The binder covers a patch of helix and neighbouring loops on a protein disulfide oxidoreductase from Escherichia coli. It is a nanobody, with three binding loops (CDR1 to CDR3) on a supporting framework. All structures and outcomes here come from computation, not measurement.

Target: RPLNKTKGCLIANFATVPTVTLASISEERPVLLYFWASWCGICRFTTPDVARLQSEGESVMTIALRSGNDGEVSRWLSRKRVTFPVVNDSGGEISRNWEISVTPTLVVVSKGQVVTTTSGWTSYWGMKLRLWRAAMF

Starting binder: QVQLQESGGGLVQPGGSLRLSCAASGSIFRFFVLGWYRQAPGKQRELVAAIAIDGRTDYADSVKGRFTISRDNAKNTVYLQMNSLKPEDTAVYYCTAESGARPPEYWGQGTQVTVSS

Predicted complex (target, then binder):
Amino acid sequence: RPLNKTKGCLIANFATVPTVTLASISEERPVLLYFWASWCGICRFTTPDVARLQSEGESVMTIALRSGNDGEVSRWLSRKRVTFPVVNDSGGEISRNWEISVTPTLVVVSKGQVVTTTSGWTSYWGMKLRLWRAAMF
Amino acid sequence: QVQLQESGGGLVQPGGSLRLSCAASGSIFRFFVLGWYRQAPGKQRELVAAIAIDGRTDYADSVKGRFTISRDNAKNTVYLQMNSLKPEDTAVYYCTAESGARPPEYWGQGTQVTVSS
């Protein structure tokens, strides 16, 4: 089911929850949306950084753009030893609805609103600072 | 535009070493990931090594521990030190550069590495 950038987000890899809104998941603290692909060279380095943020307690949701079926995506993440939430966008429909044409793309959402969008290389500290700023202002 | 030129390929005996170099004609620091791919006859191109602007590296399992990628931004050059070479490493090696979300945007013309048994 397609996702709207201001409404209802279907998260296939969140346990049995069939629909989660961006407003609801970003109400208490900012959420980092991470659009990535298994064929993306920069994502090979950004993905571990996003996983680190998630392991440190940051709210993270990721979208796998055209990276194969659920099994292929899972194997790729397993080889990277990464366990963050993934919505599999194998056809690219979710990313298209978000107007995402470049990976990695990072979107910070707070209280249902997009605060910032960054494409390309962003360091771990760059992501952490963006999340901090969204929480404070 | 940007041109990538490989050098250092050649014929080497098993167990030997080679150092590949790749010179860029433009500003190489604009490309956040630099890499080496290789293609053996009848096979698909495969990643050998990649290096990010912050210096982190990633390697194919088949070369880990034997190959080392490095970059020298002052010289606009990326290197691949290849040690303990095996006949399986015989391939054309391509230098690559990537600044975006797609497969590498820029490719060198390739340099042949041949490891004879």

Numbering runs sequentially along each chain, without an antibody scheme. Every mutation is in the binder, and each variant is built on and compared with the incumbent, the best design so far.

## Variant 1: three loops

How do V33T, A52V, A101I and R102F affect predicted affinity?

Result: It falls sharply, and the complex cannot be modelled reliably. In the starting binder, V33 and A52 flank the target's F45, and A101 forms a backbone hydrogen bond with target T103. Added polarity or bulk may disturb this fit, but no single mutation can be blamed.

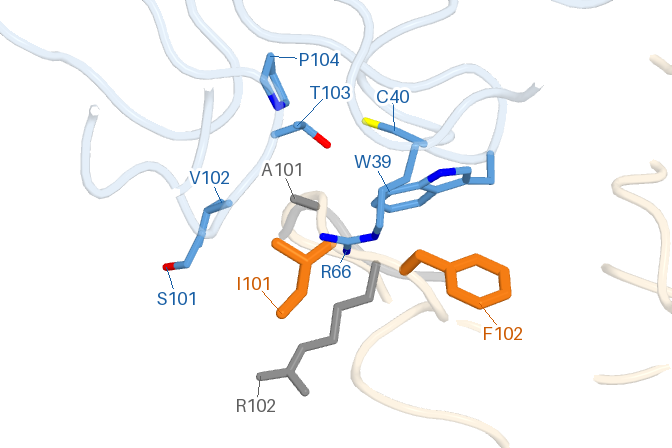
A101I and R102F near target W39, V102 and T103, with old side chains gray, new ones orange and target residues blue. Dashes in these pictures mark polar contacts in a single prediction; the description keeps to bonds found in a majority of the models.

## Variant 2: position 58

What verdict would you give D58I?

Result: Very unfavourable; predicted binding plunges and the pose becomes uncertain. D58 in CDR2 forms salt bridges with the target's R44 and K80 and rests against its F45. Isoleucine probably leaves those two positive charges without a partner.

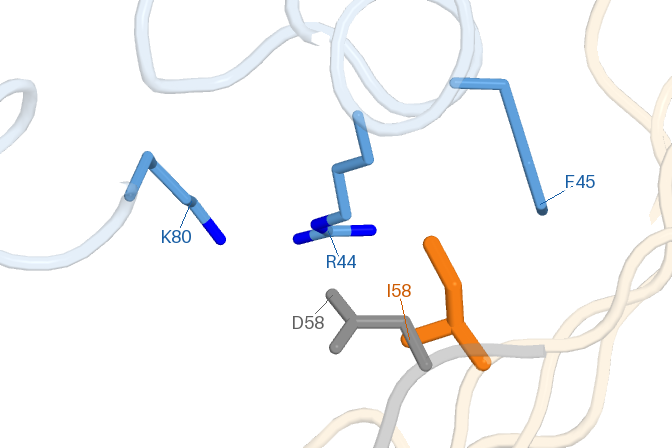
D58I with target R44, F45 and K80.

## Variant 3: CDR1 and CDR3

Do F29S, S99D, G100K and A101R hurt or help?

Result: They help predicted binding, and this variant becomes the incumbent. Position 29 stays off the interface, while 99 still grazes target I42. K100 now brushes the target's G120 and W121, and R101 gives up alanine's backbone bond to target T103. The binder's E98 gains a hydrogen bond to the backbone of target I42. CDR3 may have settled differently, though the credit cannot be divided.

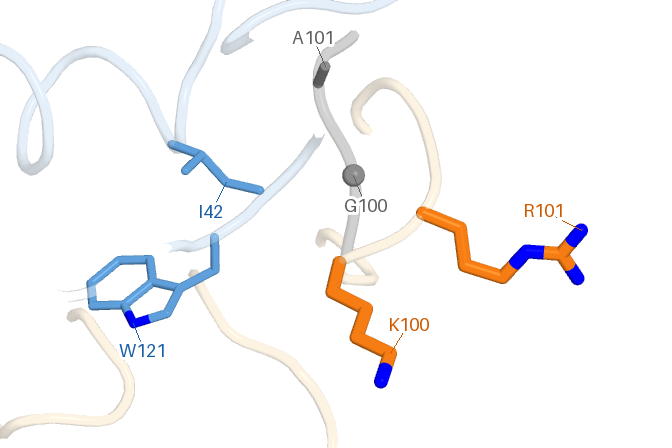
A101R and G100K near target I42 and W121, with the old binder laid onto the new pose.

## Variant 4: CDR2 and CDR3

What do I53Q, D58Y, E98D and R102Y do to computed affinity?

Result: It decreases steeply, with no dependable pose. The incumbent's I53 lies against target W121, and its E98 reaches the backbone of target I42. Both contacts may suffer, but losing the charge at 58 could be enough, judging by D58I.

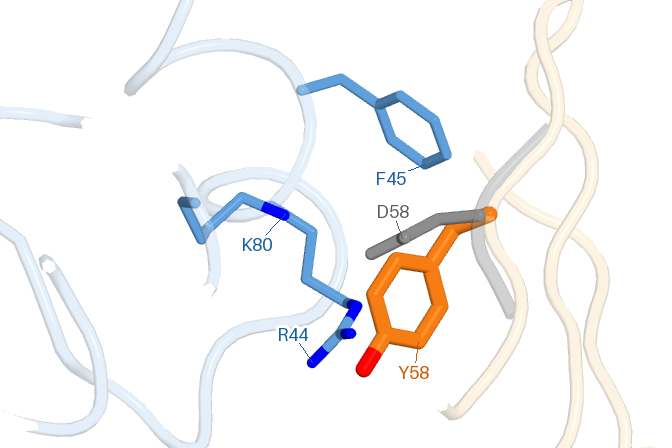
D58Y laid onto the earlier pose, with target R44, F45 and K80.

## Variant 5: position 98

What is your verdict on E98I?

Result: Neutral; predicted binding is about flat, so the incumbent stays. Glutamate's hydrogen bond to the backbone of target I42 disappears, but isoleucine nestles against target G41 and I42. Nonpolar contact seems to compensate for the lost bond.

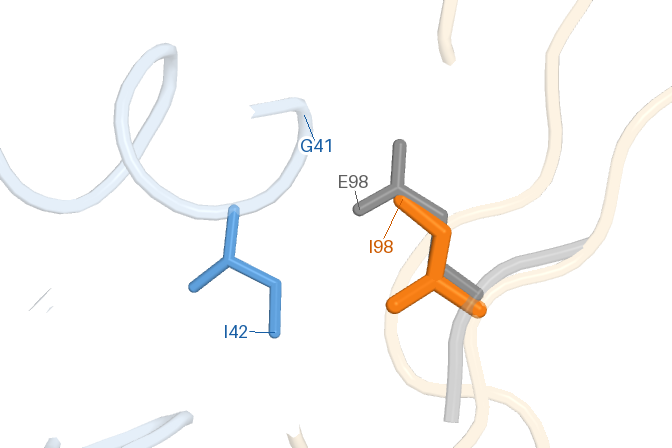
E98I with target G41 and I42.

## Variant 6: positions 32 and 100

Do F32I and K100I hurt or help?

Result: They hurt predicted binding. I32 keeps phenylalanine's contact with target W121 and adds target I42, while I100 presses on the tryptophan that lysine only brushed. These extra contacts do not explain the decline; perhaps an aromatic ring at 32 fits better.

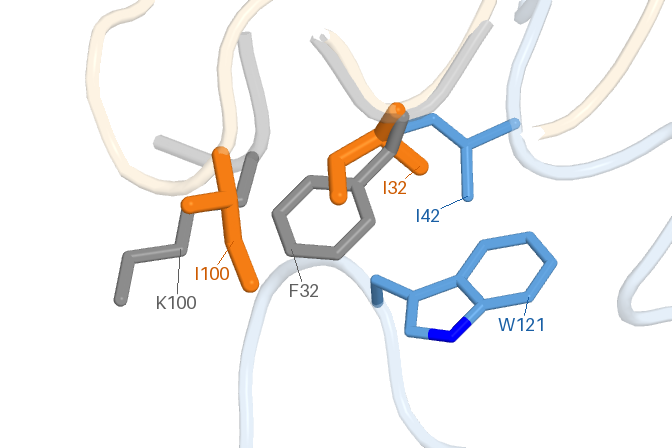
F32I and K100I with target I42 and W121.

## Variant 7: positions 32 and 58

How does predicted affinity respond to F32H and D58N?

Result: It drops greatly. H32 still meets target W121, and N58 hydrogen-bonds to target R44, but both salt bridges are gone. Asparagine has aspartate's shape without its charge, which suggests that charge matters here, although the more polar ring at 32 may contribute.

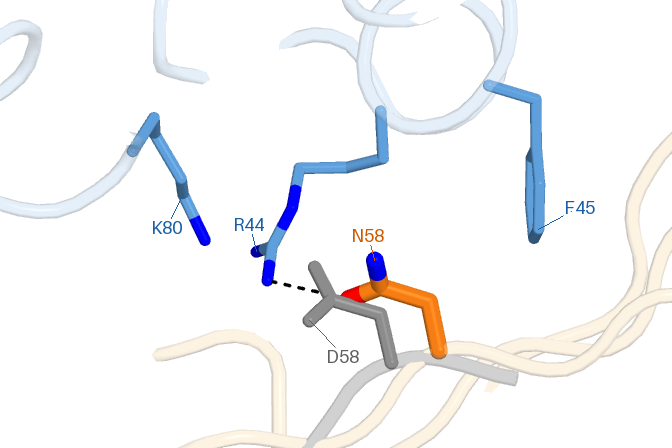
D58N with target R44, F45 and K80.

## Variant 8: three loops

How would you judge V33P, I51N, D54E and R102L?

Result: Very unfavourable; predicted binding goes down and no clear pose emerges. The incumbent's V33 sits on the target's I42 and F45, its I51 skims F45, and its D54 meets target W121. Proline could distort CDR1, but the other mutations cloud the cause.

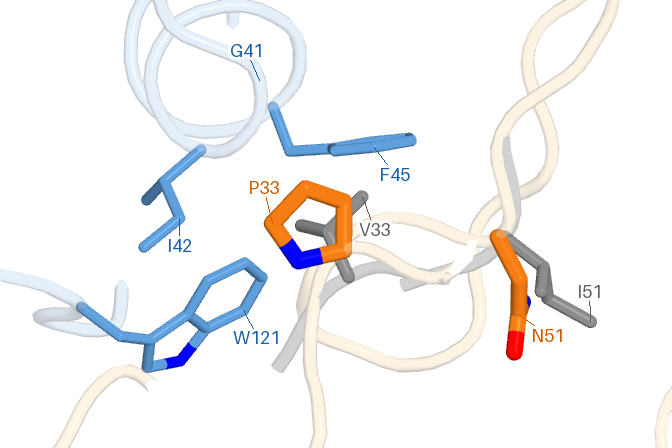
V33P and I51N laid onto the earlier pose, with target G41, I42, F45 and W121.

## Variant 9: CDR2 and CDR3

Do I51V, D58N, E98D and D99V hurt or help?

Result: They hurt predicted binding badly, leaving the pose unresolved. Positions 51 and 99 make only glancing contact in the incumbent. Likelier causes are the neutralised charge at 58 and a side chain at 98 that may be too short to reach the target backbone.

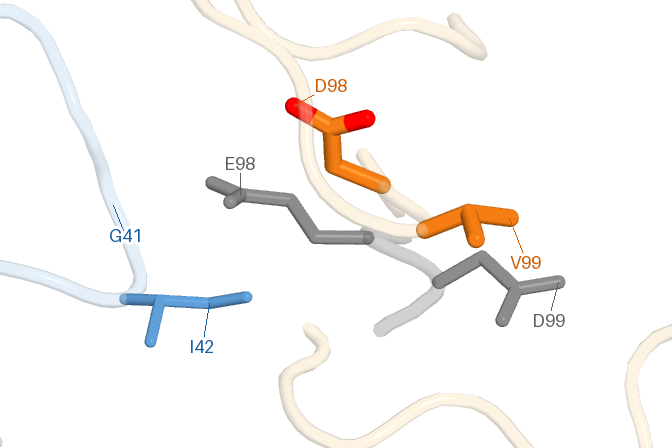
E98D and D99V laid onto the earlier pose, with target G41 and I42.

## Variant 10: positions 52 and 56

What effect do A52N and R56S have on modelled affinity?

Result: It decreases sharply, without a trustworthy pose. A52 fits against the target's F45 and W121, while R56 lies along F45 and forms a salt bridge with target D49. Asparagine may crowd the rings, and serine cannot replace that bridge.

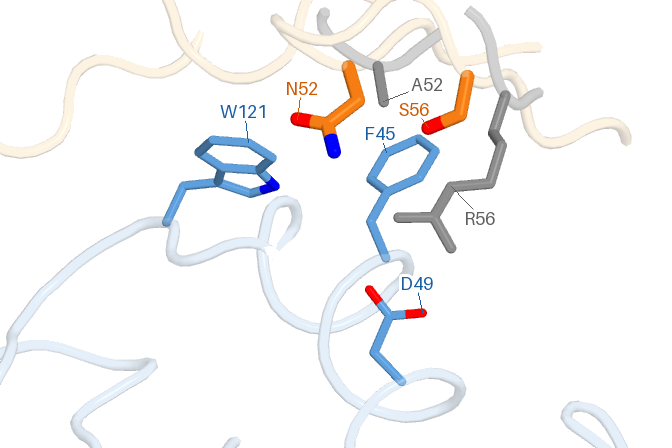
A52N and R56S with target F45, D49 and W121.

## Variant 11: position 52

What verdict does A52D earn?

Result: Strongly unfavourable for predicted binding. D52 still touches target F45, but both it and the binder's D54 lose contact with target W121. A larger, charged group probably fits poorly between two aromatic side chains.

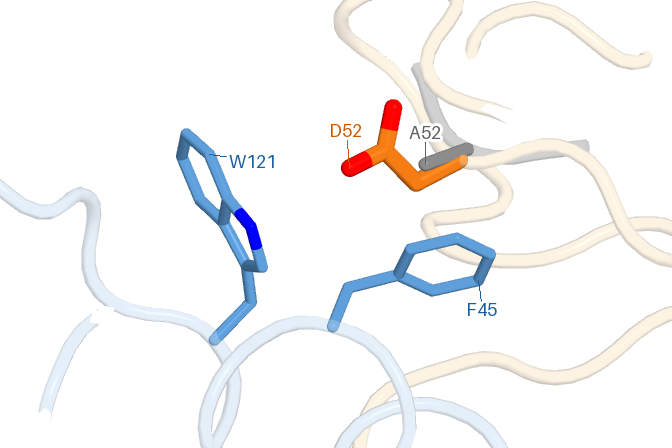
A52D with target F45 and W121.

## Variant 12: positions 54 and 56

Do D54E and R56K hurt or help?

Result: They hurt predicted binding severely, and the pose is uncertain. Both preserve charge, so geometry may be responsible. Glutamate adds length beside target W121, and lysine lacks the flat guanidinium group with which arginine pairs with target D49.

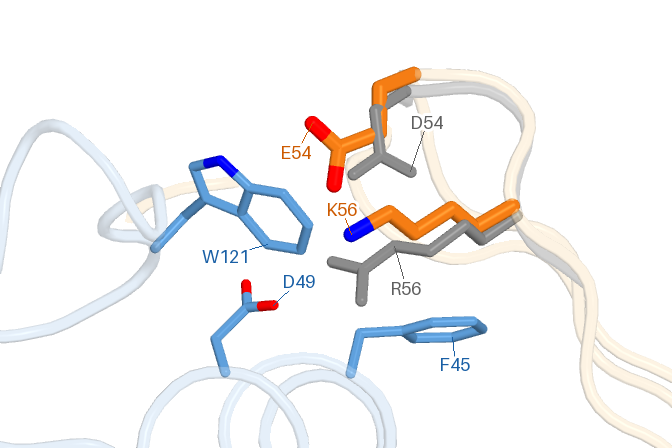
R56K and D54E with target F45, D49 and W121.

## Variant 13: position 52

How does A52L change expected affinity?

Result: It falls steeply, and no reliable complex forms in the model. Leucine is nonpolar, like the alanine against target F45 and W121, but much bigger. Since valine, asparagine and aspartate also appear here in poor variants, space seems to be the limit.

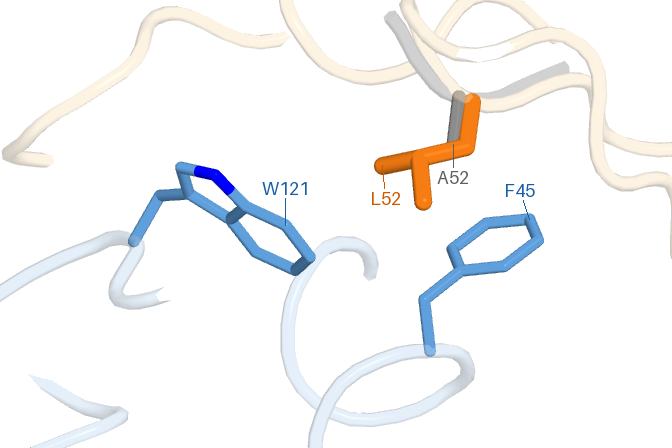
A52L with target F45 and W121.

## Variant 14: position 32

What verdict would you give F32Y?

Result: Favourable; predicted binding goes up, making this the incumbent. Tyrosine keeps the ring against target W121, and the gains appear in CDR3. K100 forms a backbone-to-backbone hydrogen bond with that tryptophan, while R101 contacts target V102 and hydrogen-bonds to target S119. The added hydroxyl has no evident target partner, so it may act by positioning CDR3.

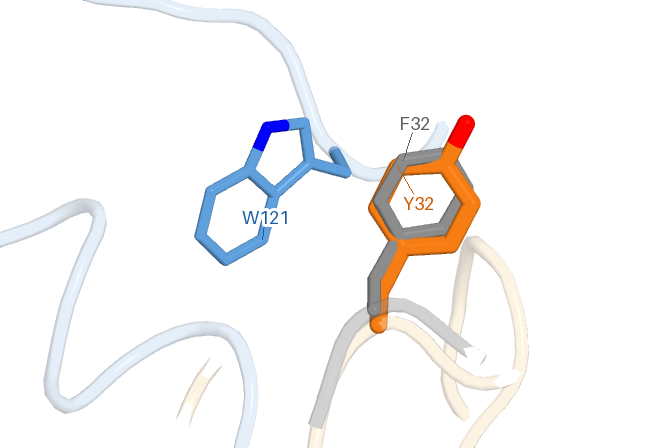
F32Y with target W121.

## Variant 15: three loops

Do V33L, D54L, R101E and P103R hurt or help?

Result: They greatly hurt predicted binding, and the pose cannot be settled. Leucine may overfill V33's place against the target's G41, I42 and F45. The variant also replaces the binder's contacts with target W121, S119 and V102, so the cause is ambiguous.

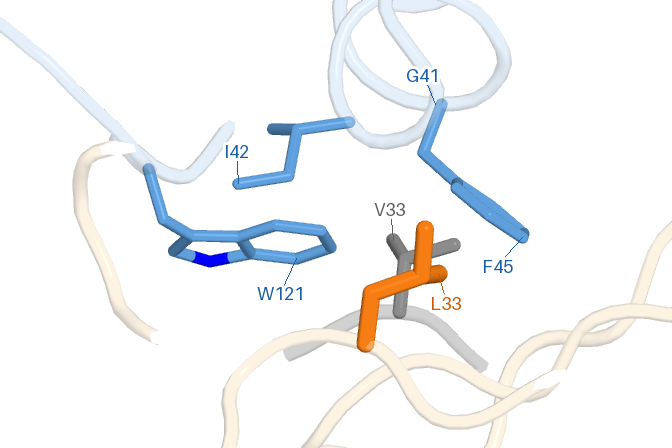
V33L with target G41, I42, F45 and W121.

## Variant 16: positions 56 and 103

What happens to computed affinity with R56N and P103G?

Result: It decreases sharply. N56 still touches target F45 but loses arginine's hydrogen bond to that residue's backbone and its salt bridge with target D49. G103 loses proline's contact with target V102, and the binder's bonds to target W121 and S119 vanish. Flexible glycine may loosen CDR3, compounding the loss at 56.

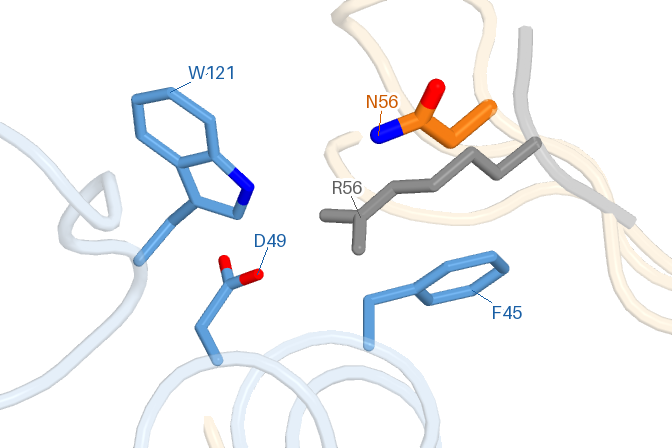
R56N with target F45, D49 and W121.

## Variant 17: three loops

How would you rate Y32F, R56N, K100F and R102S?

Result: Very unfavourable; predicted binding goes down, with no convincing pose. This undoes the helpful tyrosine and again removes the salt bridge to target D49. It also replaces K100, beside target W121, and R102, which now lies on the target's W39 and C40 and hydrogen-bonds to its W39 and T103. Several losses probably add up.

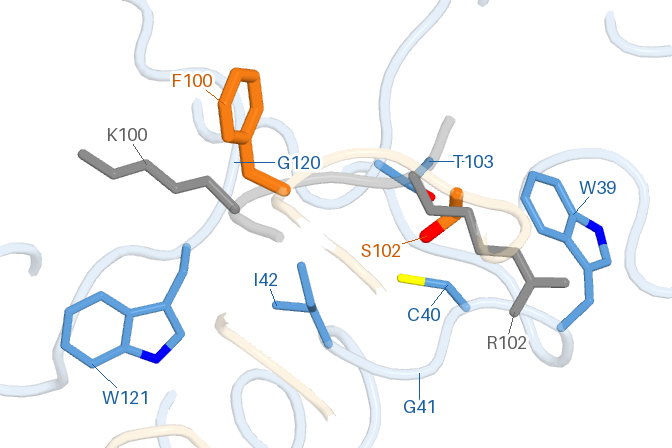
R102S and K100F with target W39, C40, T103 and W121.

## Variant 18: positions 34 and 102

Do L34M and R102V hurt or help?

Result: They help predicted binding, giving a new incumbent. Position 34 stays off the interface. The binder's V102 loses some of arginine's hydrogen bonds but keeps the contact with target W39 and C40 and the backbone pairing with target T103. The binder's R101 gains a bond to the backbone of target S119, and its P103 meets target W39. Compact valine may seat the loop better, though methionine could contribute indirectly.

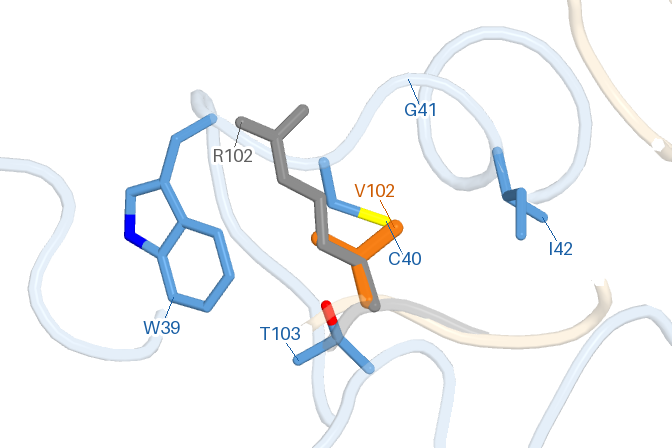
R102V with target W39, C40 and T103.

## What the target wants

Variant 18 is the best overall, with a confidently modelled interface and predicted binding far better than at the start. It carries F29S, F32Y, L34M, S99D, G100K, A101R and R102V.

Final binder: QVQLQESGGGLVQPGGSLRLSCAASGSISRFYVMGWYRQAPGKQRELVAAIAIDGRTDYADSVKGRFTISRDNAKNTVYLQMNSLKPEDTAVYYCTAEDKRVPPEYWGQGTQVTVSS

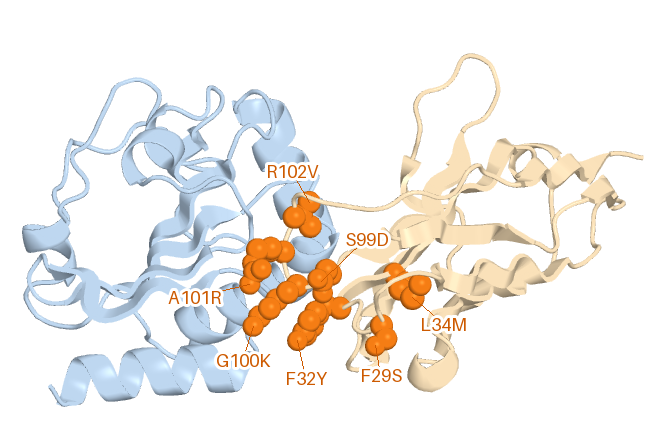
The final complex, with the target pale blue, the binder pale orange and side chains that differ from the start as orange spheres.

The predictions favour a close fit around the target's F45 and W121, with tiny alanine at binder position 52, tyrosine at 32 and probably valine at 33. They favour aspartate at 58 facing target R44 and K80, and apparently arginine at 56 facing target D49, though 56 is never changed alone.

In CDR3, they favour backbone hydrogen bonds from positions 100 and 102 to the target's W121 and T103, with arginine at 101 reaching target S119 and valine and proline at 102 and 103 against target W39. Position 98 accepts glutamate or isoleucine. The changes to avoid, by these predictions, are bulk or charge at 52, loss of the negative charge at 58 and, less certainly, replacement of arginine at 56.